# Designing a minibinder against a Methanosphaera conjugal transfer protein

The target was a conjugal transfer protein from an unclassified Methanosphaera, or possibly one domain of it.

Target sequence: MNSDIINTLFSNIDKIHTTQMGIGRIKRNLKLDLDDGDVVDYCIKRISEYDEVVLKGKNYYIHVDDMIFTVNKNSFTIITAHLK

Starting minibinder sequence: SIEIRVRRSEMSPAGRARVKRIVAEYLMRAKYSPATGRLLSPAERARHEAIYLRLLREAEEEEEEQ

Modelled complex:
Amino acid sequence: MNSDIINTLFSNIDKIHTTQMGIGRIKRNLKLDLDDGDVVDYCIKRISEYDEVVLKGKNYYIHVDDMIFTVNKNSFTIITAHLK
Amino acid sequence: SIEIRVRRSEMSPAGRARVKRIVAEYLMRAKYSPATGRLLSPAERARHEAIYLRLLREAEEEEEEQ
Repeated sequence: MNSDIINTLFSNIDKIHTTQMGIGRIKRNLKLDLDDGDVVDYCIKRISEYDEVVLKGKNYYIHVDDMIFTVNKNSFTIITAHLK
Repeated sequence: SIEIRVRRSEMSPAGRARVKRIVAEYLMRAKYSPATGRLLSPAERARHEAIYLRLLREAEEEEEEQ
């Protein structure tokens, strides 16, 4: 049963996206030096390397090393990401 | 107050490999940037290829650990 949240997240990987404002926020918070067009693919790669996935309220919180990605569970929008 | 938490270590090697193959397949098939909505450039496709080939190799390594 618990592995179902992993299956749900990754079966919807093609829906993962963010907004233009989200790209800026993610780049600032994670200190990325990437072209805007590469930011979401970077996030998807890191999400695939998760240490832990937490589903709480309306979001997934995906922990990867010192990073946390916040992804809405219904729209699969990356709301934000930040360093711990 | 209800939360569901799954650590990567709680997944089987096959489960971890499956996740990597799903992401690799997405990157292999993608035609449009999820960030811009525009058609992927040749440079973007080359970066996708480098990533998905690595993911496929890592997935094989996960299962070989059996």

All structures and effects on binding described here were predicted by computation and were not measured in a laboratory.

## The binder's strand and helices

Relative to the starting design, which was the first baseline, the candidate R7M/L27V/R54Y was predicted to bind worse. On the binder's strand, M7 still touched target E52 but could not form arginine's salt bridge, and neighbouring R5 stopped resting against E52. V27 in helix 1 gave up a faint contact with target D41. In helix 2, Y54 replaced a positive charge near target K45, lay against that lysine and hydrogen-bonded to target E49. These gains may not have repaid the losses on the strand.

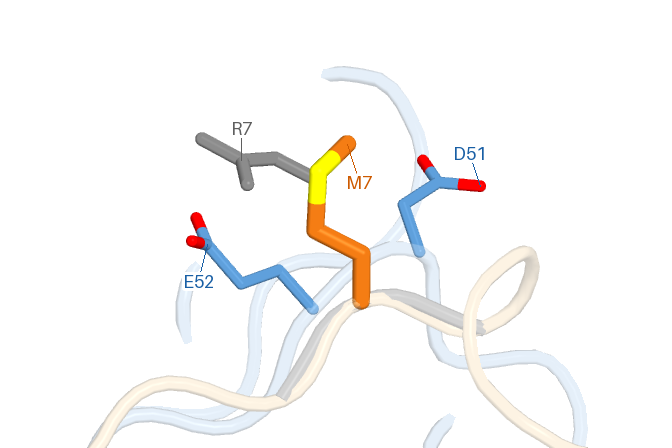
R7M beside target D51 and E52, with the old side chain in gray, the new one in orange and target residues in blue. The close-ups each come from a single predicted structure, whose polar contacts are dashed; the text goes by what most predictions agree on, which may be fewer bonds.

The swaps V23P/Y26H/L55N were modelled next and appeared to impair binding severely. Binder V23 had rested against target F10, I13 and S48, and Y26 against I13, D14 and I44. P23 made no lasting contact, H26 only grazed target D41 and I44, and N55 moved from target K45 to I79 as the binder shifted. Proline lacks the amide hydrogen that a helix needs, so it may have distorted helix 1 while that helix was also losing hydrophobic contact.

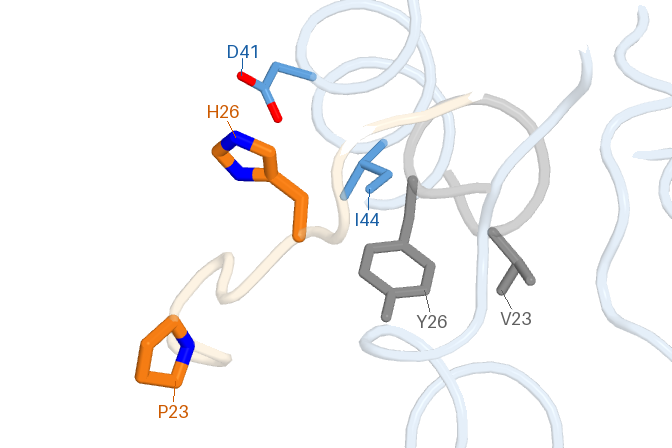
Y26H and V23P near target D41 and I44, with the old binder laid onto the new pose.

Turning to E3D/P34E/R54E, the prediction was that it hurt binding. The shorter D3 still touched target K56 but lost the salt bridge to it and the contact with V54. In the loop between the binder's helices, E34 left target V40, where proline had rested, and merely brushed G37. E54 removed a likely repulsion from target K45 but found no partner. The binder shifted and its R47 lost a salt bridge to target D38, so several losses could have contributed.

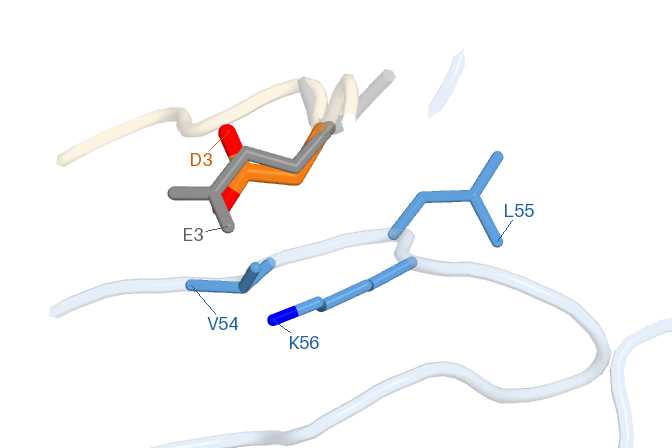
E3D beside target V54, L55 and K56.

## Helix 1 and the following loop

With K20F in place, the target was predicted to be engaged less well than by the baseline. Binder K20 had made no consistent contact, whereas the phenylalanine lay against target S48 and E49. Binder L27, S33 and R54 also gained contacts, while A35 left target G37 and L55 left target K45. This mixed exchange did not clearly explain the decline.

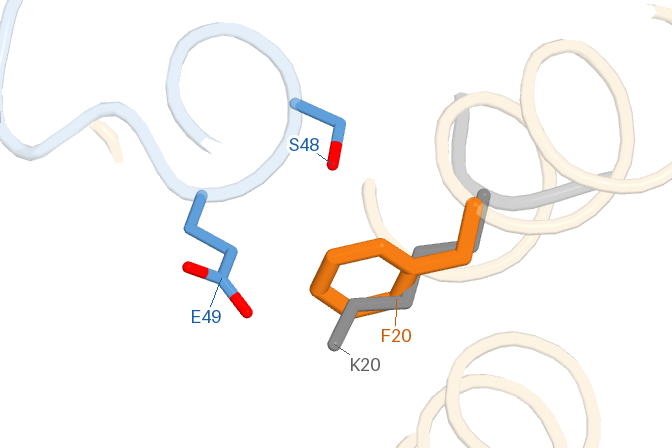
K20F beside target S48 and E49.

Checked in silico, I22V looked about neutral. Both isoleucine and valine at this helix 1 position touched target F10, so the removed methyl group seemed dispensable in this setting. The starting design remained the baseline.

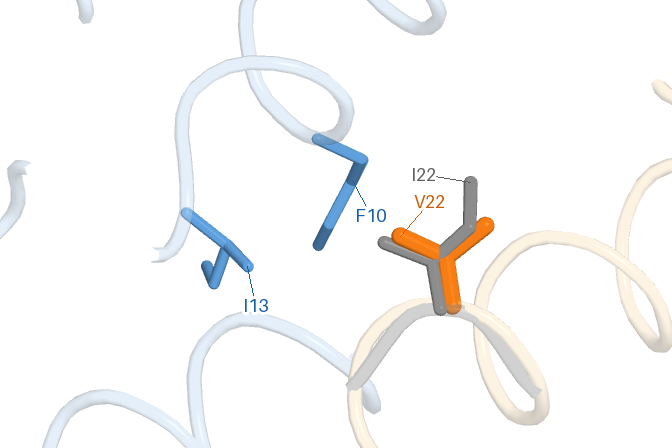
I22V beside target F10 and I13.

The complex with the binder bearing Y26F/L27I/A35S was expected to be tighter than with the baseline. F26 kept tyrosine's contacts with target I13 and D14, though not I44, and I27 skimmed target D41 as leucine had. The clearest change was in the loop. Where alanine had simply touched target G37, S35 lay against G37 and V40 and hydrogen-bonded to the backbone of both. A small hydroxyl side chain suits such exposed backbone, although its share of the gain was not isolated. All three swaps were carried into the new baseline.

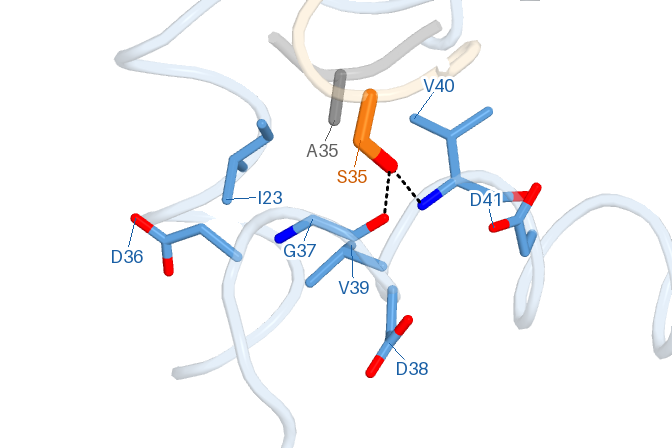
A35S beside the target stretch from D36 to D41, with I23 also shown.

Against that baseline, S1G/F26N/R47Q was computed to bind far worse. Binder position 1 had no lasting contact in either form. N26 still reached target I13 and D14, but offered a small polar amide in place of an aromatic ring. Q47, in helix 2, lost arginine's salt bridge to target D38 and made no replacement contact. Either of these last two changes could have been costly.

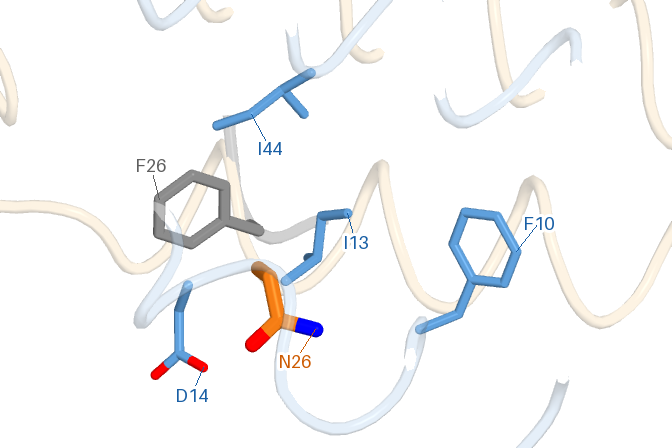
F26N among target F10, I13, D14 and I44.

Modelled alone, F26Q appeared to impair binding greatly. Glutamine touched target I13 and D14 just as phenylalanine had, so the identity of the partners did not account for the loss. More plausibly, the target's I13 favored a broad nonpolar face, which tyrosine and phenylalanine supplied and histidine, asparagine and glutamine did not.

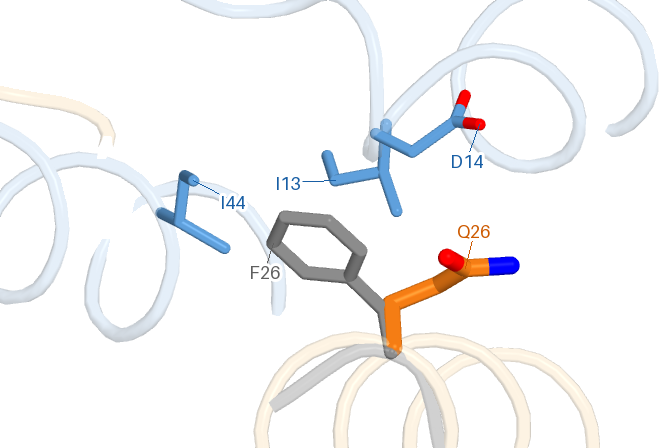
F26Q beside target I13, D14 and I44.

## The strand and the target surface around F10 and S48

The next candidate, I4V/V19T/E44K, was predicted to hurt binding badly. V4 kept the strand's backbone hydrogen bond to target L55 and its contact with I5, but no longer reached N2. T19 still met target F10, now with a hydroxyl replacing one of valine's methyl groups. K44 formed a salt bridge with target D38, where glutamate had only brushed G37, while binder P34 lost target V40 and D41. The new charge pair seemingly could not offset the poorer nonpolar contact.

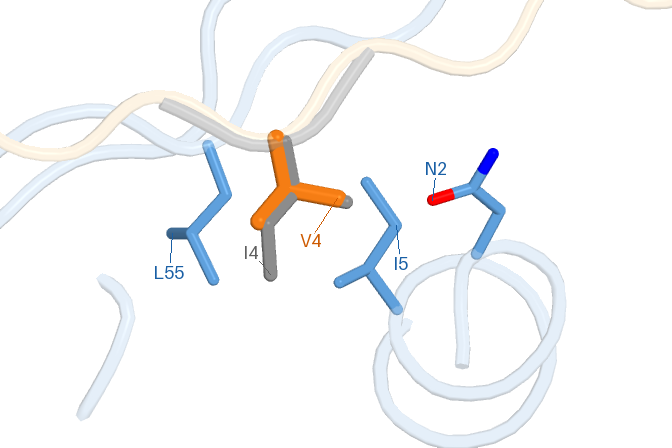
I4V beside target N2, I5 and L55.

With K20F introduced into the baseline that now carried Y26F/L27I/A35S, the target was predicted to be engaged better. F20 again lay against target S48 and E49, but this time it replaced a lysine that sat near the positive charge of target K45. Binder I51 regained contact with K45, while L55 and E58 lost interactions with it. Relief of a repulsion not seen in the starting design may explain why the same swap fared differently. K20F joined the baseline.

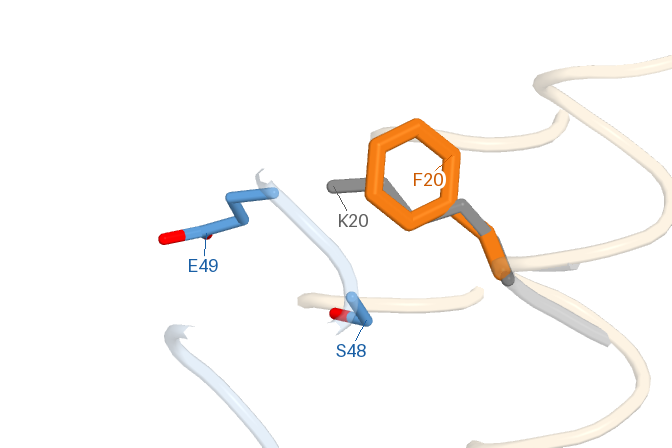
K20F beside target S48 and E49.

In silico, I4L/F20W/I22V looked like a large step down. L4 kept the backbone bond to target L55 and the contact with I5, and also leaned on L55. W20 met target S48 and E49 as phenylalanine had, while V22 loosened from target F10 and only skimmed it and I13. In helix 2, R47 and I51 lost close contact with target D38 and K45, respectively. The bulkier ring or the shorter valine may have unsettled the helices, but the effects could not be separated.

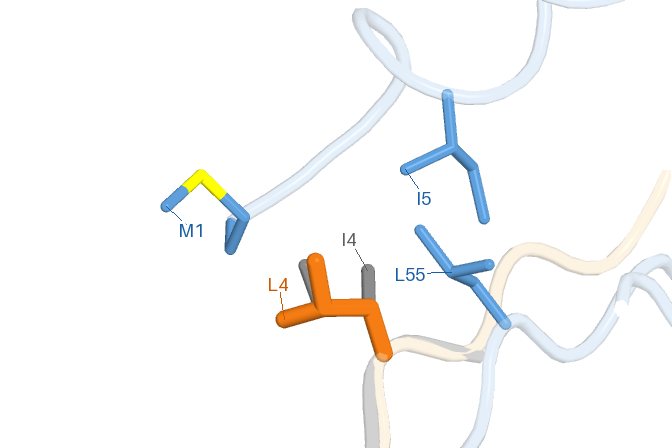
I4L beside target M1, I5 and L55.

The modelled complex formed by the V19I candidate was likely looser than that of the baseline. Binder V19 had fitted against target F10 and S48, whereas isoleucine kept F10 but exchanged S48 for I6. Since the swap preserved hydrophobic character, the loss suggested a site sensitive to size and shape.

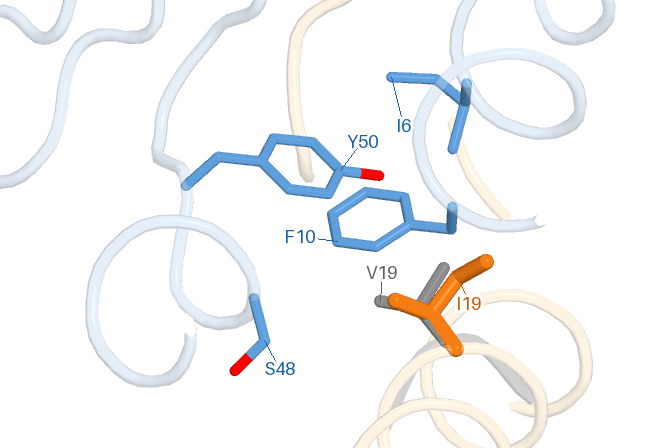
V19I among target I6, F10, S48 and Y50.

Relative to the baseline, V6Y/M28F/Y52A was predicted to bind better. Y6 retained valine's backbone hydrogen bond to target V53 and its contacts with N2, I5 and I6, and extended to S3, which binder M11 ceased to touch. Nearby, binder I4 and the backbone of R5 gained interactions with target N2. Binder positions 28 and 52 had no persistent target contact before or after. The larger ring at the target's N-terminal helix was thus the most direct explanation, although the other swaps could have adjusted the binder's fold. All three were kept in the new baseline.

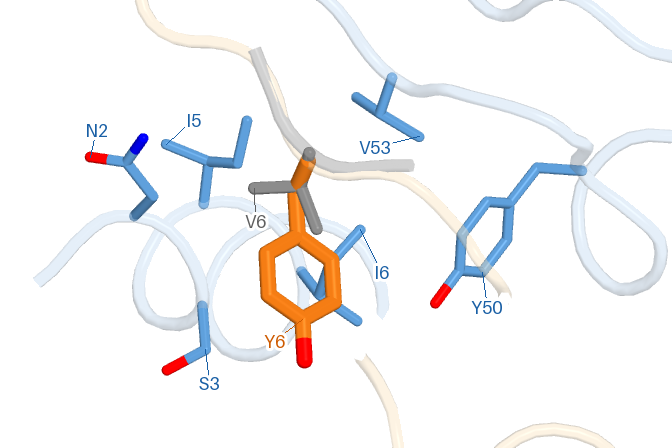
V6Y among target N2, S3, I5, I6, Y50 and V53.

## Charged contacts and the face of helix 1

When R47S was modelled, it appeared to weaken binding sharply. Binder R47 had formed salt bridges with target D35 and D38, and the short, neutral serine reached neither. Binder F26 and I27 also lost target I44, and H48 lost a hydrogen bond to the backbone of target G37. Consistent with the earlier candidate containing R47Q, this suggested that a long, positive side chain anchored helix 2 at the acidic patch.

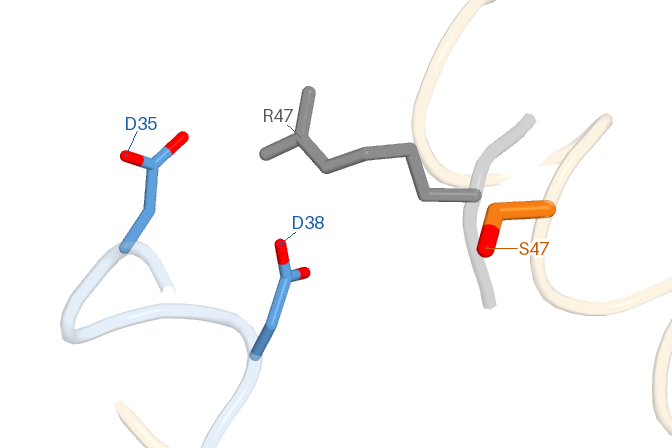
R47S beside target D35 and D38.

As for R7V/F20R/I22M, it was predicted to hurt binding severely. The candidate could not be placed reliably on the target, so its new contacts were unknown. The swaps removed the arginine that paired with target E52, put a positive charge back where F20 had met target S48 and E49, and lengthened a side chain that had lightly touched target F10 and I13. None could be singled out as the cause.

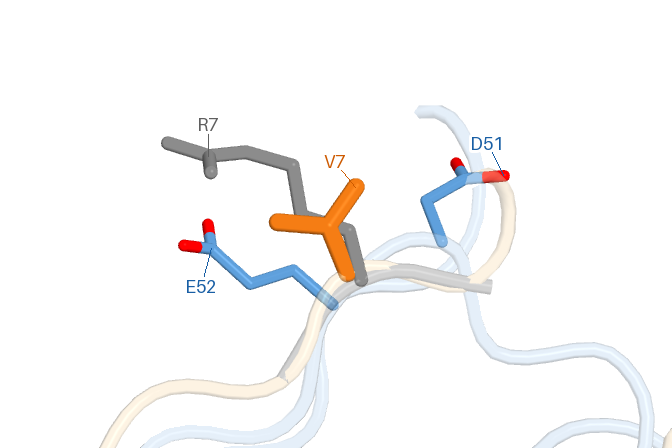
R7V beside target D51 and E52.

With I22V alone on the current baseline, the target was predicted to be engaged far less well. Both side chains only grazed target F10 and I13, but binder I27 lost target I44, I51 lost D41, and E58 lost its close contact with E49. The local contacts did not explain why a swap tolerated in the starting design was now so costly. Isoleucine may have come to support the placement of the helices in the altered binder.

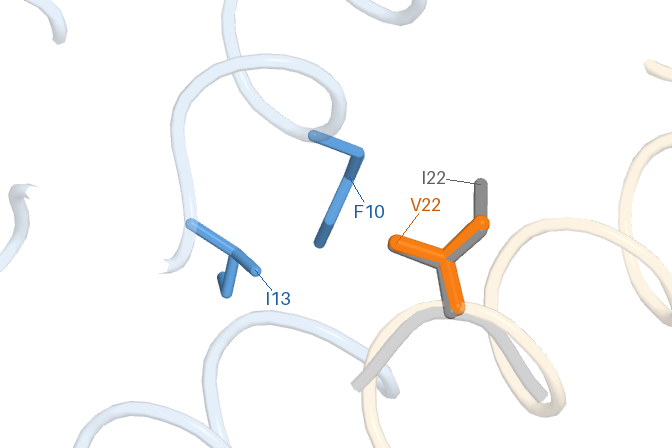
I22V beside target F10 and I13.

Checked computationally, F26N/P34E/S35Y looked like a major setback. No dependable arrangement of the complex emerged. In the baseline, F26 had covered target I13, D14 and I44, P34 had rested on V40, and S35 had hydrogen-bonded to the backbone of target D36, G37 and V40. Besides the loss of the ring at 26, an acidic residue and a bulky one probably suited this close-fitting loop poorly.

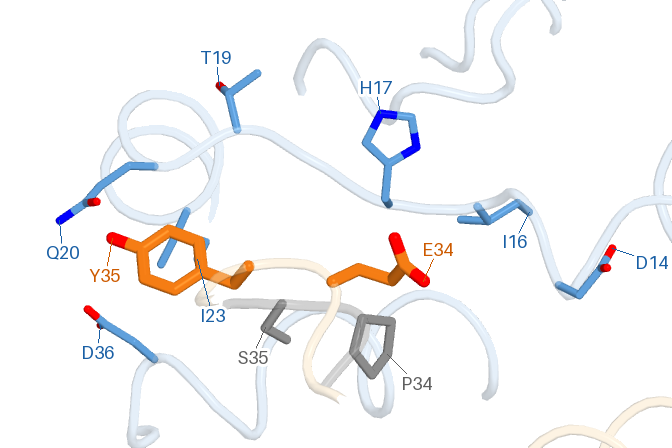
S35Y and P34E, with the variant laid onto the earlier design's pose, shown with target D14, I16, H17, T19, Q20, I23 and D36.

The complex with the binder bearing V19F/V23E/E44Q was expected to be much looser than with the baseline. F19 left target F10 and S48 for S3 and I6. E23 kept target F10 and hydrogen-bonded to Y50, but gave up I13, I44 and S48. Q44 gained a hydrogen bond to target D41, while binder R8 lost its salt bridge to target D51. Added bulk and charge on the hydrophobic face of helix 1 probably displaced it.

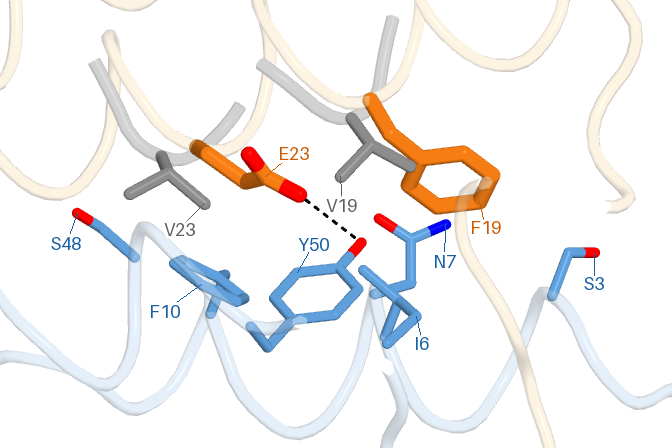
V23E and V19F near target S3, I6, N7, F10, S48 and Y50, with the old binder laid onto the new pose.

## What the target favors in a binder

The best design carried V6Y/K20F/Y26F/L27I/M28F/A35S/Y52A. It was predicted to bind far better than the starting design, and its interface was modelled with confidence.

Its sequence was: SIEIRYRRSEMSPAGRARVFRIVAEFIFRAKYSPSTGRLLSPAERARHEAIALRLLREAEEEEEEQ

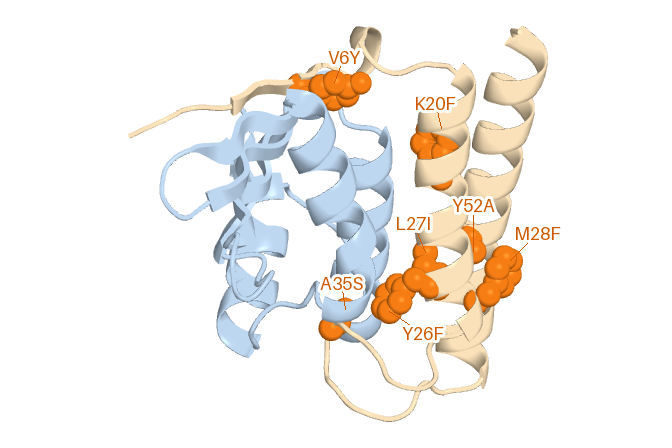
The whole final complex, with the target in pale blue, the binder in pale orange and side chains that differ from the start as orange spheres.

The predictions favored a binder strand paired with the target's own, through backbone hydrogen bonds from binder positions 4, 6 and 8 to target L55, V53 and D51. Charge complemented this pairing, with binder E3 meeting target K56, R5 and R7 meeting E52, and R8 meeting D51. Isoleucine at 4 and tyrosine at 6 covered the target's N-terminal helix.

On helix 1, the models favored compact valines at 19 and 23 against the target surface around F10 and S48, and a nonpolar aromatic ring at 26 against target I13 and I44. Phenylalanine at 20 helped only once Y26F/L27I/A35S was present, and isoleucine was the safer choice at 22. At the target's acidic patch, the preferred design had proline at 34 against target V40, serine at 35 bonding to the target backbone, arginine at 47 pairing with D35 and D38, and histidine at 48 bonding to D38 and D41.

The clearest things to avoid, according to the predictions, were a polar amide at 26, loss of the arginine at 47 and extra bulk at 19. Candidates with proline or glutamate at 23, glutamate at 34 or no arginine at 7 also fared poorly, though always alongside other swaps.